# An antibody Fv against the helix and sheet of a Seleniivibrio HMA domain

The surface covered by this Fv runs from one side of a helix across the neighbouring β-strands to the target's N-terminus. The target is an HMA domain-containing protein from Seleniivibrio, possibly just one domain of it. Every structure and binding outcome here was computed, and nothing was measured.

Target sequence: MNCYYLQIEGMGFENGTVCVPCVFAFLKEIEKQKGVMSVRFLSMEKEFLVASEDPKPEKVKKRALEALKKAGLSLGKEFRLRSVRTCC

Starting Fv: VH: QVQLQESGAEVMKPGASVKISCKATGYTAPYNASEWVKQRPGHGLEWIGEISLEAGITYYNEKFKGKATFTADTSSNTAYMQLSSLTSEDSAVYYCARIFPFDIYWGQGTTLTVSS VL: DIELTQSPATLSVTPGDSVSLSCRASQSIKKRLHWYQQKSHESPRLLIKYANRLESGIPSRFSGSGSGTDFTLSINSVETEDFGMYFCQQHSWWSATFGGGTKLEIK

Folding the sequences together gives this model.
Amino acid sequence: MNCYYLQIEGMGFENGTVCVPCVFAFLKEIEKQKGVMSVRFLSMEKEFLVASEDPKPEKVKKRALEALKKAGLSLGKEFRLRSVRTCC
Amino acid sequence: QVQLQESGAEVMKPGASVKISCKATGYTAPYNASEWVKQRPGHGLEWIGEISLEAGITYYNEKFKGKATFTADTSSNTAYMQLSSLTSEDSAVYYCARIFPFDIYWGQGTTLTVSS
Amino acid sequence: DIELTQSPATLSVTPGDSVSLSCRASQSIKKRLHWYQQKSHESPRLLIKYANRLESGIPSRFSGSGSGTDFTLSINSVETEDFGMYFCQQHSWWSATFGGGTKLEIK
């Protein structure tokens, strides 16, 4: 089991508050992705925690981009993946 | 080492409210959330919901909406659950649990007795 | 709305027997199924994470299998300390559900 931090742009408003529907839409879609075992929203800095069977962050990036595309379509918004980092 | 300490046993009258606390010590986790679980004899384990301590986002089992309310104090790393409008059906052991992506830690349980 | 159905409700065995406990989900939960043991007057104890990942400190006689909707907890050569309640749990990003439990008791 491998742990990743994801940072995503577009999950907030310009005043710094979190778009809760945006967070939930992403959590719903990323949980469906291949190899994704567990997902959590960590903080107001819009970081997400993802547990994945995949040991390579590049594949987790691919899954995150797919989930962001689907979440964006459901809300009429565009999201950007800022980073994928291994935990530790 | 993570340790969870729940508040002590409570005896309450019907219609009252009670607030149960769950304090974590021993480490800072990458995810700091508290889960709440109810257990009555013969009814198994029921998930009440979850609060993310830092973000303040809450998830409630629909059955417990209006009954349970979660709050947290991040400075003391303590989660709270308030139960309102108590009835005899609220008599149970209440567990808090703290989730780490690969681990879960359980409190000792808080026994609540609601008696007429 | 995910329901977990555990069977059997009670399983009576002699120490040394090998047993299997079943948990069935109402819809696919992939491998997001966890197994707990609970002894009388104790908090639940995590045994297996994500269907088949043995928790640190749990004896190797415990194992888990399954994916999708059908899951099994196996105990090879039951020991006297293994008697008690066993619960399966699913946990999604927004909710969790426990099964009704299986009581493992001495014959």
């Amino acid at each position: 089991m491998n742990c990743y931090y994801l940072q995503i742009e577009g999950m907030g408003f310009e005043n710094g508050t979190v778009c809760v529907p945006c967070v939930f839409a992403f959590l719903k879609e990323i949980e469906k992705q291949k190899g994704v075992m567990s997902v959590r929203f960590l903080s107001m800095e819009k970081e997400f925690l993802v547990a994945s069977e995949d040991p390579k962050p590049e594949k987790v990036k691919k899954r995150a981009l797919e989930a962001l595309k689907k979440a964006g379509l459901s809300l009429g918004k565009e999201f950007r993946l800022r980073s994928v980092r291994t935990c530790c | 080492q993570v340790q969870l300490q729940e508040s002590g046993a409570e005896v309450m009258k019907p219609g009252a409210s009670v607030k149960i606390s769950c304090k974590a010590t021993g480490y800072t986790a990458p995810y700091n959330a508290s889960e709440w679980v109810k257990q009555r004899p013969g009814h198994g384990l029921e998930w009440i919901g979850e609060i993310s301590l830092e973000a303040g986002i809450t998830y409630y089992n629909e059955k417990f909406k209006g009954k349970a309310t979660f709050t947290a104090d991040t400075s003391s790393n303590t989660a709270y659950m308030q139960l309102s409008s108590l009835t005899s059906e609220d008599s149970a052991v209440y567990y808090c649990a703290r989730i780490f992506p690969f681990d879960i830690y359980w409190g000792q349980g808080t026994t609540l007795t609601v008696s007429s | 709305d995910i329901e977990l159905t555990q069977s059997p409700a009670t399983l009576s065995v002699t120490p040394g027997d090998s047993v299997s406990l079943s948990c069935r989900a109402s819809q696919s939960i992939k491998k997001r199924l966890h197994w707990y043991q609970q002894k009388s007057h104790e908090s639940p104890r995590l045994l297996i994470k994500y269907a088949n990942r043995l928790e640190s400190g749990i004896p190797s006689r415990f194992s888990g299998s399954g994916s999708g909707t059908d899951f099994t907890l196996s105990i090879n050569s039951v020991e006297t300390e293994d008697f008690g309640m066993y619960f399966c749990q699913q946990h999604s990003w927004w909710s969790a559900t426990f099964g009704g439990g299986t009581k493992l008791e001495i014959k």

H: and L: mark the antibody's heavy and light chains, and residues without a prefix belong to the target. Numbering is sequential along each chain, with no antibody scheme applied. Each variant was made from, and compared with, the incumbent, meaning the best design up to that point.

## The sheet edge near Met1 and Met37

The first variant was L:Lys31→Arg, at a CDR-L1 lysine that only grazed Met37. Predicted binding was unchanged, and the starting design stayed. The arginine formed a salt bridge with Glu53, but exposed ion pairs compete with water and often bring little net benefit.

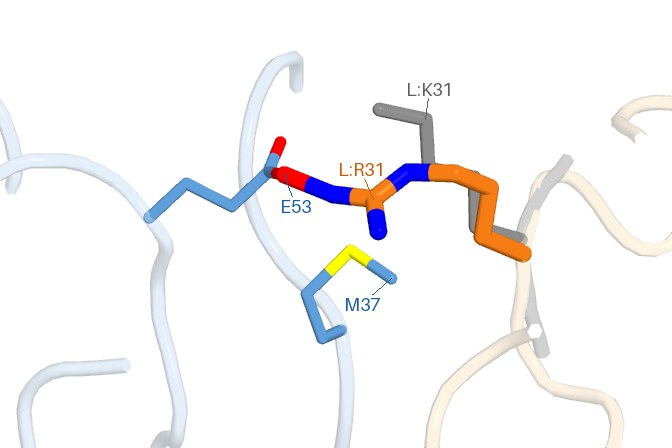
L:Lys31→Arg beside Met37 and Glu53, with the old side chain gray, the new one orange and target residues blue. The close-ups each come from a single predicted structure, whose polar contacts are dashed; the description keeps to bonds found in a majority of the models.

L:Tyr50→Val + L:Arg53→Tyr altered CDR-L2, where the tyrosine lay against Met1 and Met37 and the arginine against Met1. This variant ranked lower and was dropped. Both replacements kept those partners, and H:Phe100 picked up Ser38, Arg40 and Ala51, but L:Arg32 lost its hydrogen bond to the Glu31 backbone. Valine may cover the methionines less well than a ring, although either mutation could have been responsible.

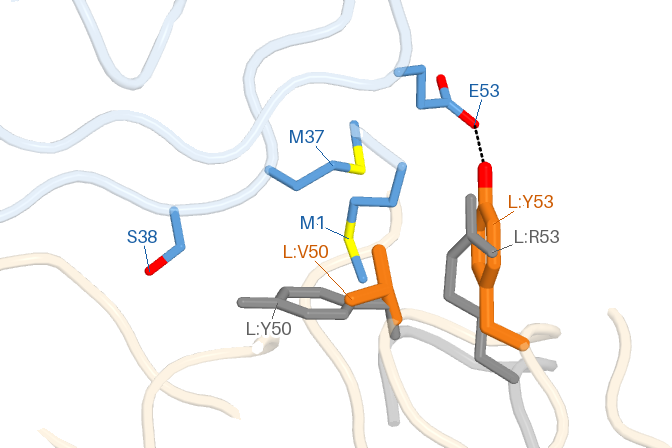
L:Tyr50→Val + L:Arg53→Tyr with Met1, Met37, Ser38 and Glu53.

## Loop positions beside the contact surface

L:Trp94→Asp replaced a CDR-L3 tryptophan that had no lasting contact with the target. Predicted binding improved, and this became the incumbent. The aspartate made no steady contact either, so the contacts do not explain the gain. A small polar residue may simply suit this loop position better.

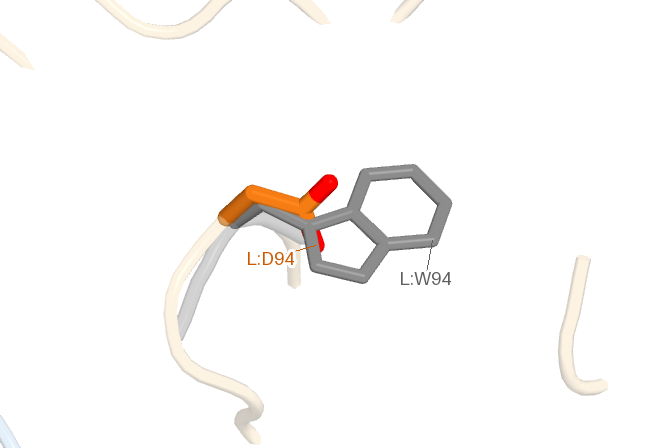
L:Trp94→Asp, with no target residue near enough to draw.

In CDR-H1, H:Ala33→Gly removed a methyl group that likewise had no regular partner on the target. The modelled interaction got stronger, and the mutation was carried forward. Glycine stayed out of contact, while H:Phe100 met Leu49 and L:Arg32 gained a hydrogen bond to the Val36 backbone. Extra room or backbone freedom may have let the surrounding loops settle differently.

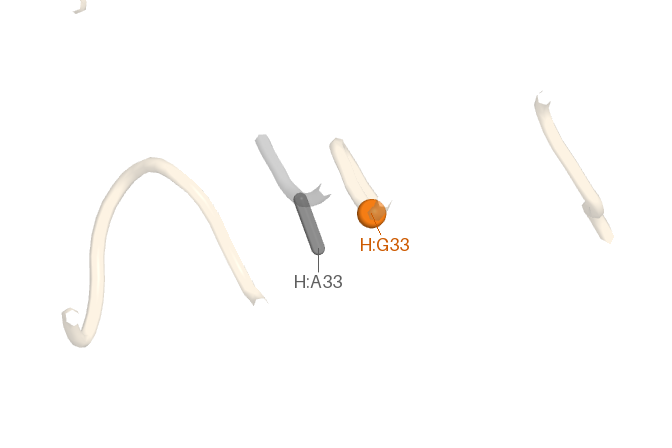
H:Ala33→Gly, which lies too far from the target for any of its residues to appear.

## The strands around Arg40

Next came H:Ser52→Asp + H:Pro101→Asp. The CDR-H2 serine brushed Phe41 and Leu42, and the CDR-H3 proline rested on Ser38, Leu49 and Ala51. The pair ranked higher and joined the incumbent.

H:Asp52 only skimmed Phe41, whereas H:Asp101 kept Leu49 and hydrogen-bonded to Arg40 through its backbone. Nearby contacts shifted too. H:Pro30 moved from Tyr5 to Leu42, H:Glu54 met Met44, and H:Ala55 exchanged its Phe41 contact for a backbone hydrogen bond to Ser43. The salt bridge from H:Glu50 to Arg40 disappeared. Removing proline's ring plausibly freed the backbone to engage Arg40, but neither mutation was tested alone.

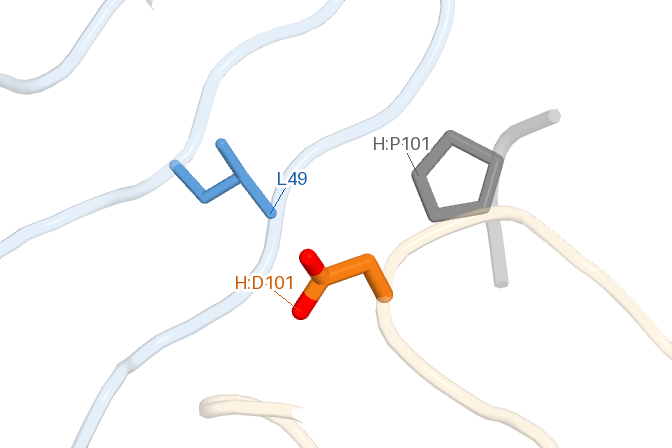
H:Pro101→Asp beside Leu49, with the old binder superimposed on the new pose.

H:Tyr31→Lys exchanged a CDR-H1 ring that leaned on Arg40. It was predicted to impair binding and was not kept. Lysine reached Arg40, Leu42 and Leu49, and the H:Glu50 salt bridge returned, among other gains. However, H:Asp101 lost its hold on Arg40 and Leu49, and H:Pro30 left Leu42. A broad aromatic face probably suits the arginine better than another positive charge does.

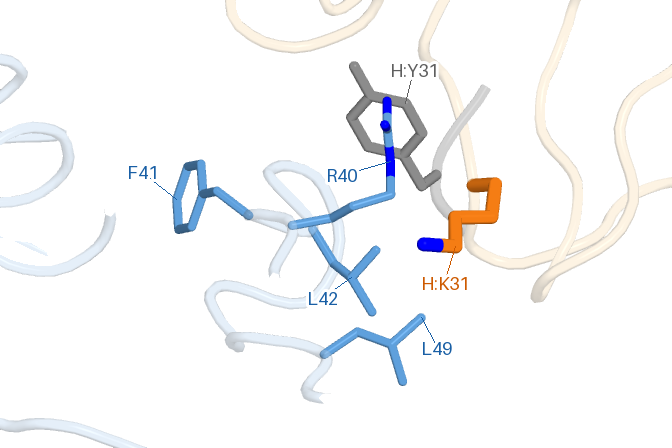
H:Tyr31→Lys among Arg40, Phe41, Leu42 and Leu49.

## Along the helix

H:Tyr59→Leu changed a CDR-H2 residue that sat against Phe24. The ranking was about the same, so tyrosine stayed. Leucine also touched Phe24, and H:Ile57 added contacts with Val20 and Phe41. An aromatic ring was apparently not required here.

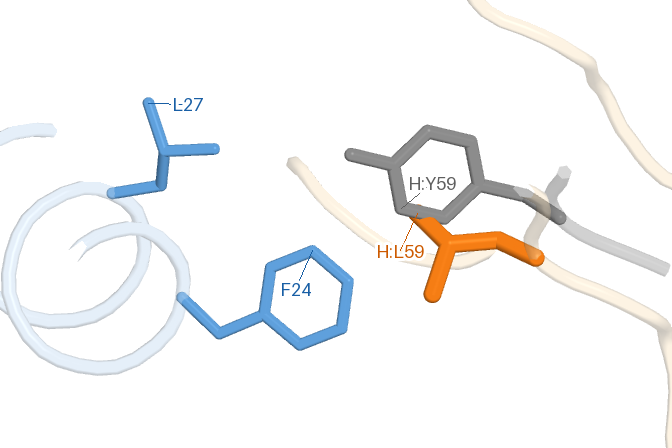
H:Tyr59→Leu near Phe24 and Leu27.

At the helix's C-terminal end, L:Lys30→Arg replaced a lysine that hydrogen-bonded to the backbones of Lys32 and Gln33. Predicted binding held level, and the incumbent remained. Arginine bonded to the backbones of Glu31, Gln33 and Val36 instead. Helix ends expose carbonyl oxygens, and either long, positive donor seemed able to serve them.

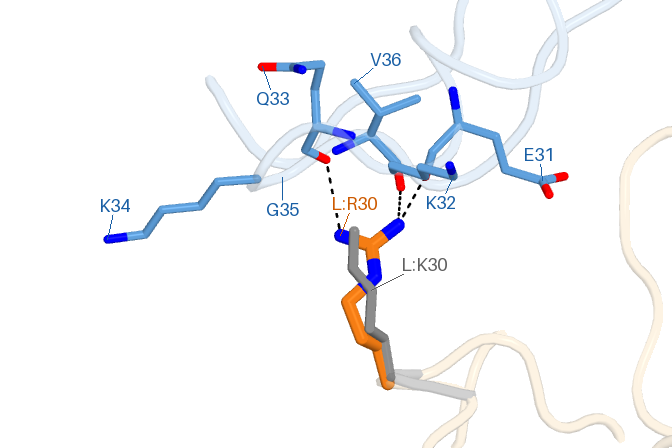
L:Lys30→Arg beside the stretch from Glu31 to Val36.

H:Tyr59→Trp put a larger ring in place of the tyrosine touching Phe24. The modelled interaction was essentially unchanged, and the mutation was left out. Tryptophan met Phe24 and found no further partner. Together with leucine, this suggested that the position accepts hydrophobic side chains of quite different sizes.

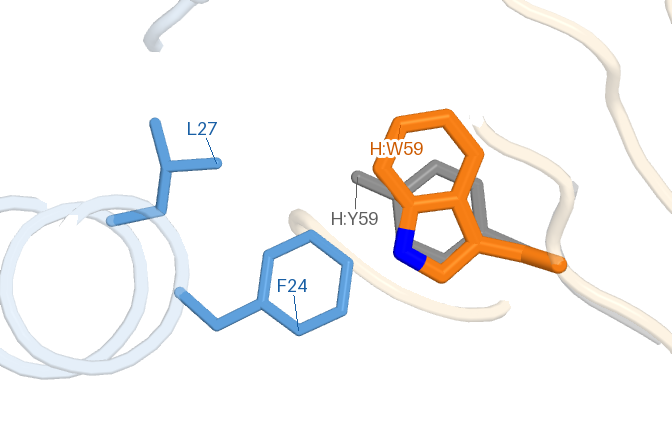
H:Tyr59→Trp with Phe24 and Leu27.

## Across the sheet from Met37 to Ser43

H:Ile99→Asp + L:Tyr50→Phe combined a CDR-H3 residue at the fringe of Arg40 with the tyrosine then covering Met1, Met37 and Ser38. Predicted binding was reduced, and neither was retained. Aspartate made a salt bridge with Arg40, and phenylalanine kept the tyrosine's partners. Yet H:Asp101 lost its backbone bond to Arg40, and H:Phe102 lost Met1 and Val50. The new ion pair may have disturbed CDR-H3, though the missing tyrosine hydroxyl could also have mattered.

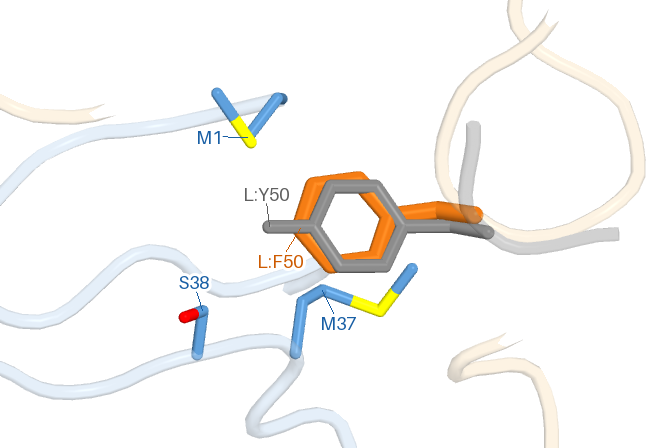
L:Tyr50→Phe against Met1, Met37 and Ser38.

In H:Ala55→Ser + H:Phe100→Tyr, each position gained a hydroxyl. The alanine's backbone had bonded to Ser43, while the phenylalanine had no steady target contact in this incumbent. The variant ranked lower and was set aside. Serine was left only just touching Ser43, and tyrosine found no partner. Despite some gains, including a bond from H:Asp52 to Ser43, H:Asp101 let go of Arg40 and Leu49, and H:Phe102 of Ser38. A less favorable seating of CDR-H3 is a possible cause, but it cannot be traced to one mutation.

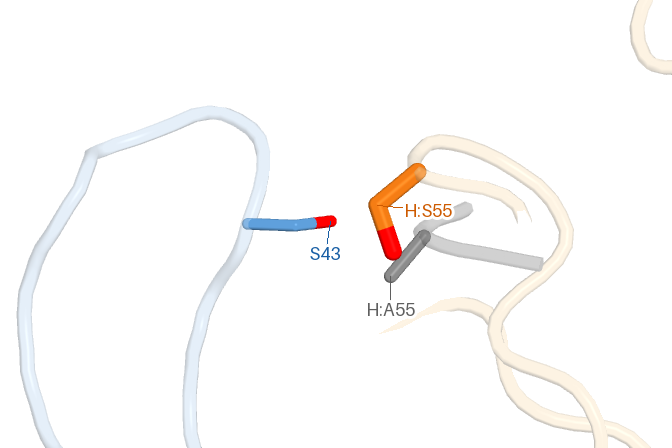
H:Ala55→Ser next to Ser43.

H:Ala55→Leu + L:Tyr50→His involved the same Ser43-bonded alanine and the tyrosine over Met1, Met37 and Ser38. The modelled interaction got weaker, so the incumbent stood. Leucine pressed against Phe41 and Ser43 without the backbone bond, and histidine kept the methionines but missed Ser38. H:Phe102 also lost Met1, and L:Arg53 lost Met37. Either the lost bond or thinner coverage of the methionines could account for the decline.

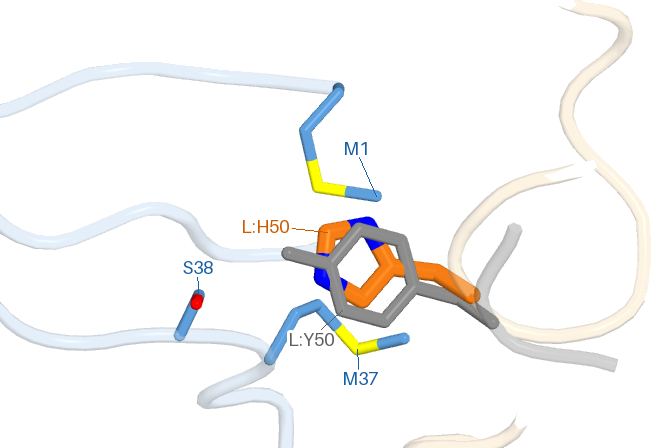
L:Tyr50→His with Met1, Met37 and Ser38.

## CDR-L3 and Glu31

L:Ser92→Asp changed a serine in glancing contact with Glu31. Predicted binding fell, and serine was kept. The aspartate sat against Glu31, bringing two negative charges close together, so repulsion was the likely cause.

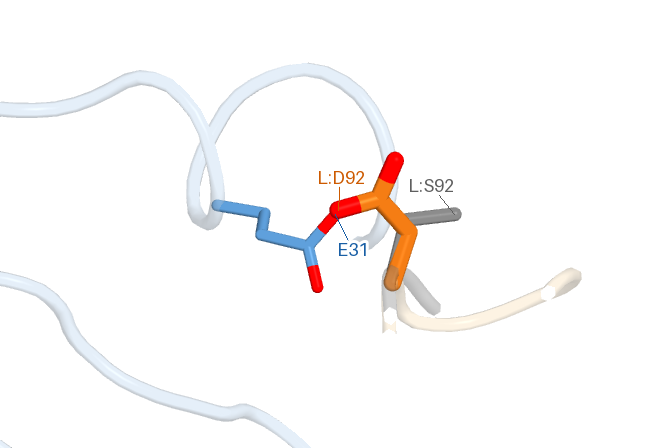
L:Ser92→Asp beside Glu31.

Its neighbour was mutated in L:Trp93→Glu. The tryptophan lay across Phe24, Leu27, Lys28 and Glu31, and its backbone hydrogen-bonded to Glu31. This variant ranked far lower and was discarded. Glutamate preserved the backbone bond but made side-chain contact only with Leu27. H:Ala55 also lost its bond to Ser43, while L:Arg32 gained bonds to the Val36 and Met37 backbones. The indole had probably shielded a broad nonpolar patch that a charged side chain could not, and another acid near Glu31 may have added to the cost.

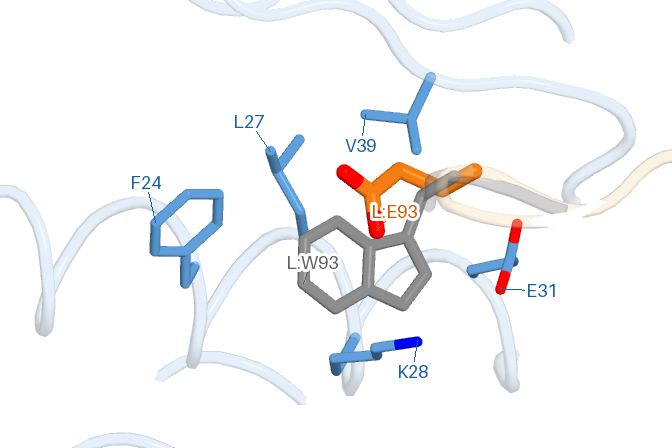
L:Trp93→Glu facing Phe24, Leu27, Lys28, Glu31 and Val39.

## Around Arg40 and the N-terminus

H:Ile99→Gln made a neutral, polar substitution for the isoleucine that grazed Arg40. Predicted binding stayed about level, and it was not adopted. Glutamine remained just as marginal a contact, L:Tyr50 gained a hydrogen bond to Ser38, and H:Phe102 lost Met1. The position did not seem to need a hydrophobic side chain.

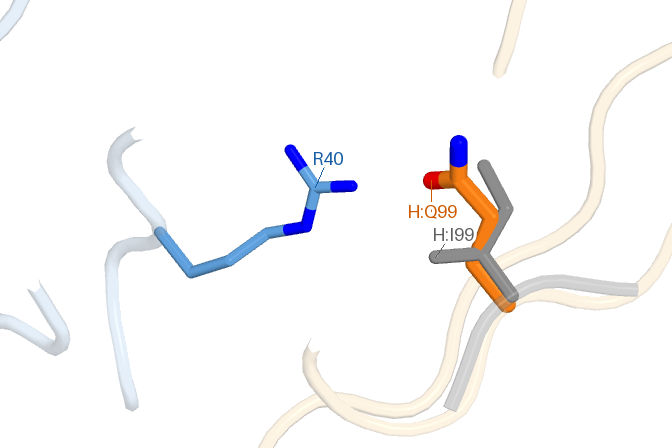
H:Ile99→Gln near Arg40.

L:Arg53→His shortened a side chain that lay along Met1 and Met37. The variant ranked alongside the incumbent without replacing it. Histidine kept only Met1, and H:Phe102 again lost that residue. Neither the arginine's reach nor its charge appeared to contribute much.

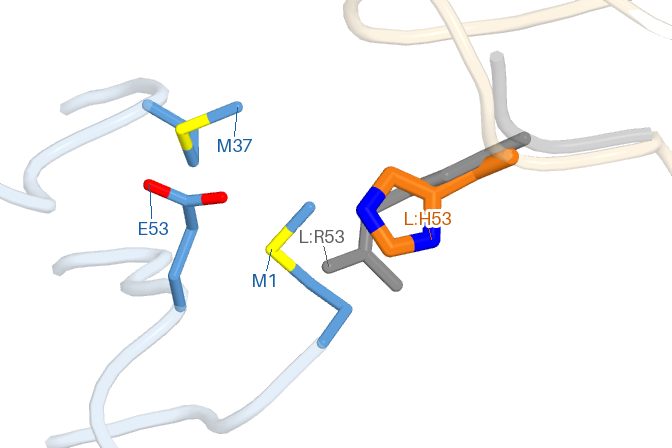
L:Arg53→His with Met1, Met37 and Glu53.

H:Tyr31→His + L:Tyr50→Ile replaced both the ring on Arg40 and the ring on Met1, Met37 and Ser38. Predicted binding was greatly reduced, and the pair was rejected. Histidine touched Leu42 instead of Arg40, and isoleucine held the methionines but not Ser38. H:Phe102 lost Met1 and L:Arg53 lost Met37, and gains such as the H:Glu50 salt bridge to Arg40 did not compensate. Losing a broad ring on both sides of the sheet may explain the size of the drop, though the shares cannot be separated.

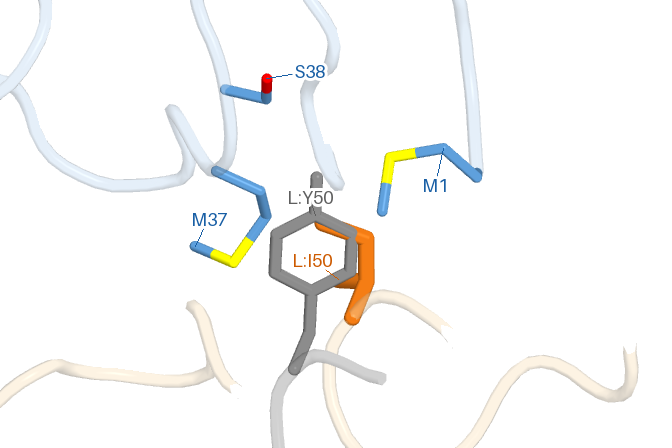
L:Tyr50→Ile against Met1, Met37 and Ser38.

## The assembled complex

The best design carried L:Trp94→Asp + H:Ala33→Gly + H:Ser52→Asp + H:Pro101→Asp. It ranked far higher than the start, and its interface was predicted with confidence.

Final Fv: VH: QVQLQESGAEVMKPGASVKISCKATGYTAPYNGSEWVKQRPGHGLEWIGEIDLEAGITYYNEKFKGKATFTADTSSNTAYMQLSSLTSEDSAVYYCARIFDFDIYWGQGTTLTVSS VL: DIELTQSPATLSVTPGDSVSLSCRASQSIKKRLHWYQQKSHESPRLLIKYANRLESGIPSRFSGSGSGTDFTLSINSVETEDFGMYFCQQHSWDSATFGGGTKLEIK

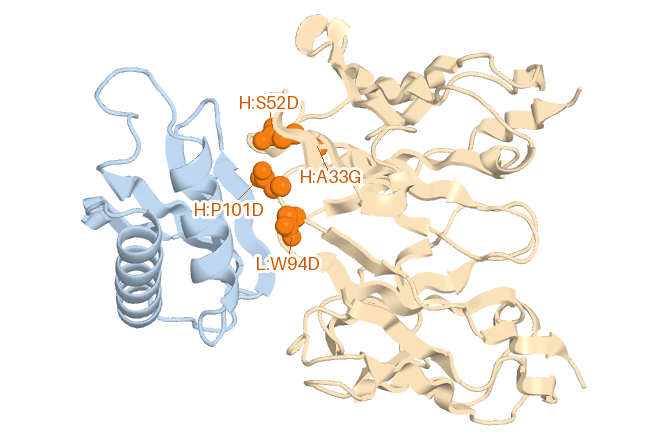
The whole final complex, with the target pale blue, the binder pale orange and side chains that differ from the start as orange spheres.

## What this target wants from a binder

On the helix, the predictions favor a large aromatic at L:93, spanning Phe24, Leu27, Lys28 and Glu31. They disfavor acids at L:92 and L:93, close to Glu31. Lysine or arginine serves at L:30, and leucine, tyrosine or tryptophan at H:59, with little to choose among them.

On the sheet, the favored arrangement has H:Tyr31 against Arg40, backbone bonds from H:Asp101 to Arg40 and from H:Ala55 to Ser43, and H:Phe102, never mutated, spread over the strands. Tyrosine at L:50 and alanine at H:55 are the cautious choices, since every variant replacing them ranked lower, though always with a second mutation present. H:99 tolerates glutamine, and L:53 histidine.

Just outside the contact surface, the predictions favor glycine at H:33 and aspartate at L:94. They give no reason to chase extra salt bridges, especially to Arg40 at the expense of the contacts already around it.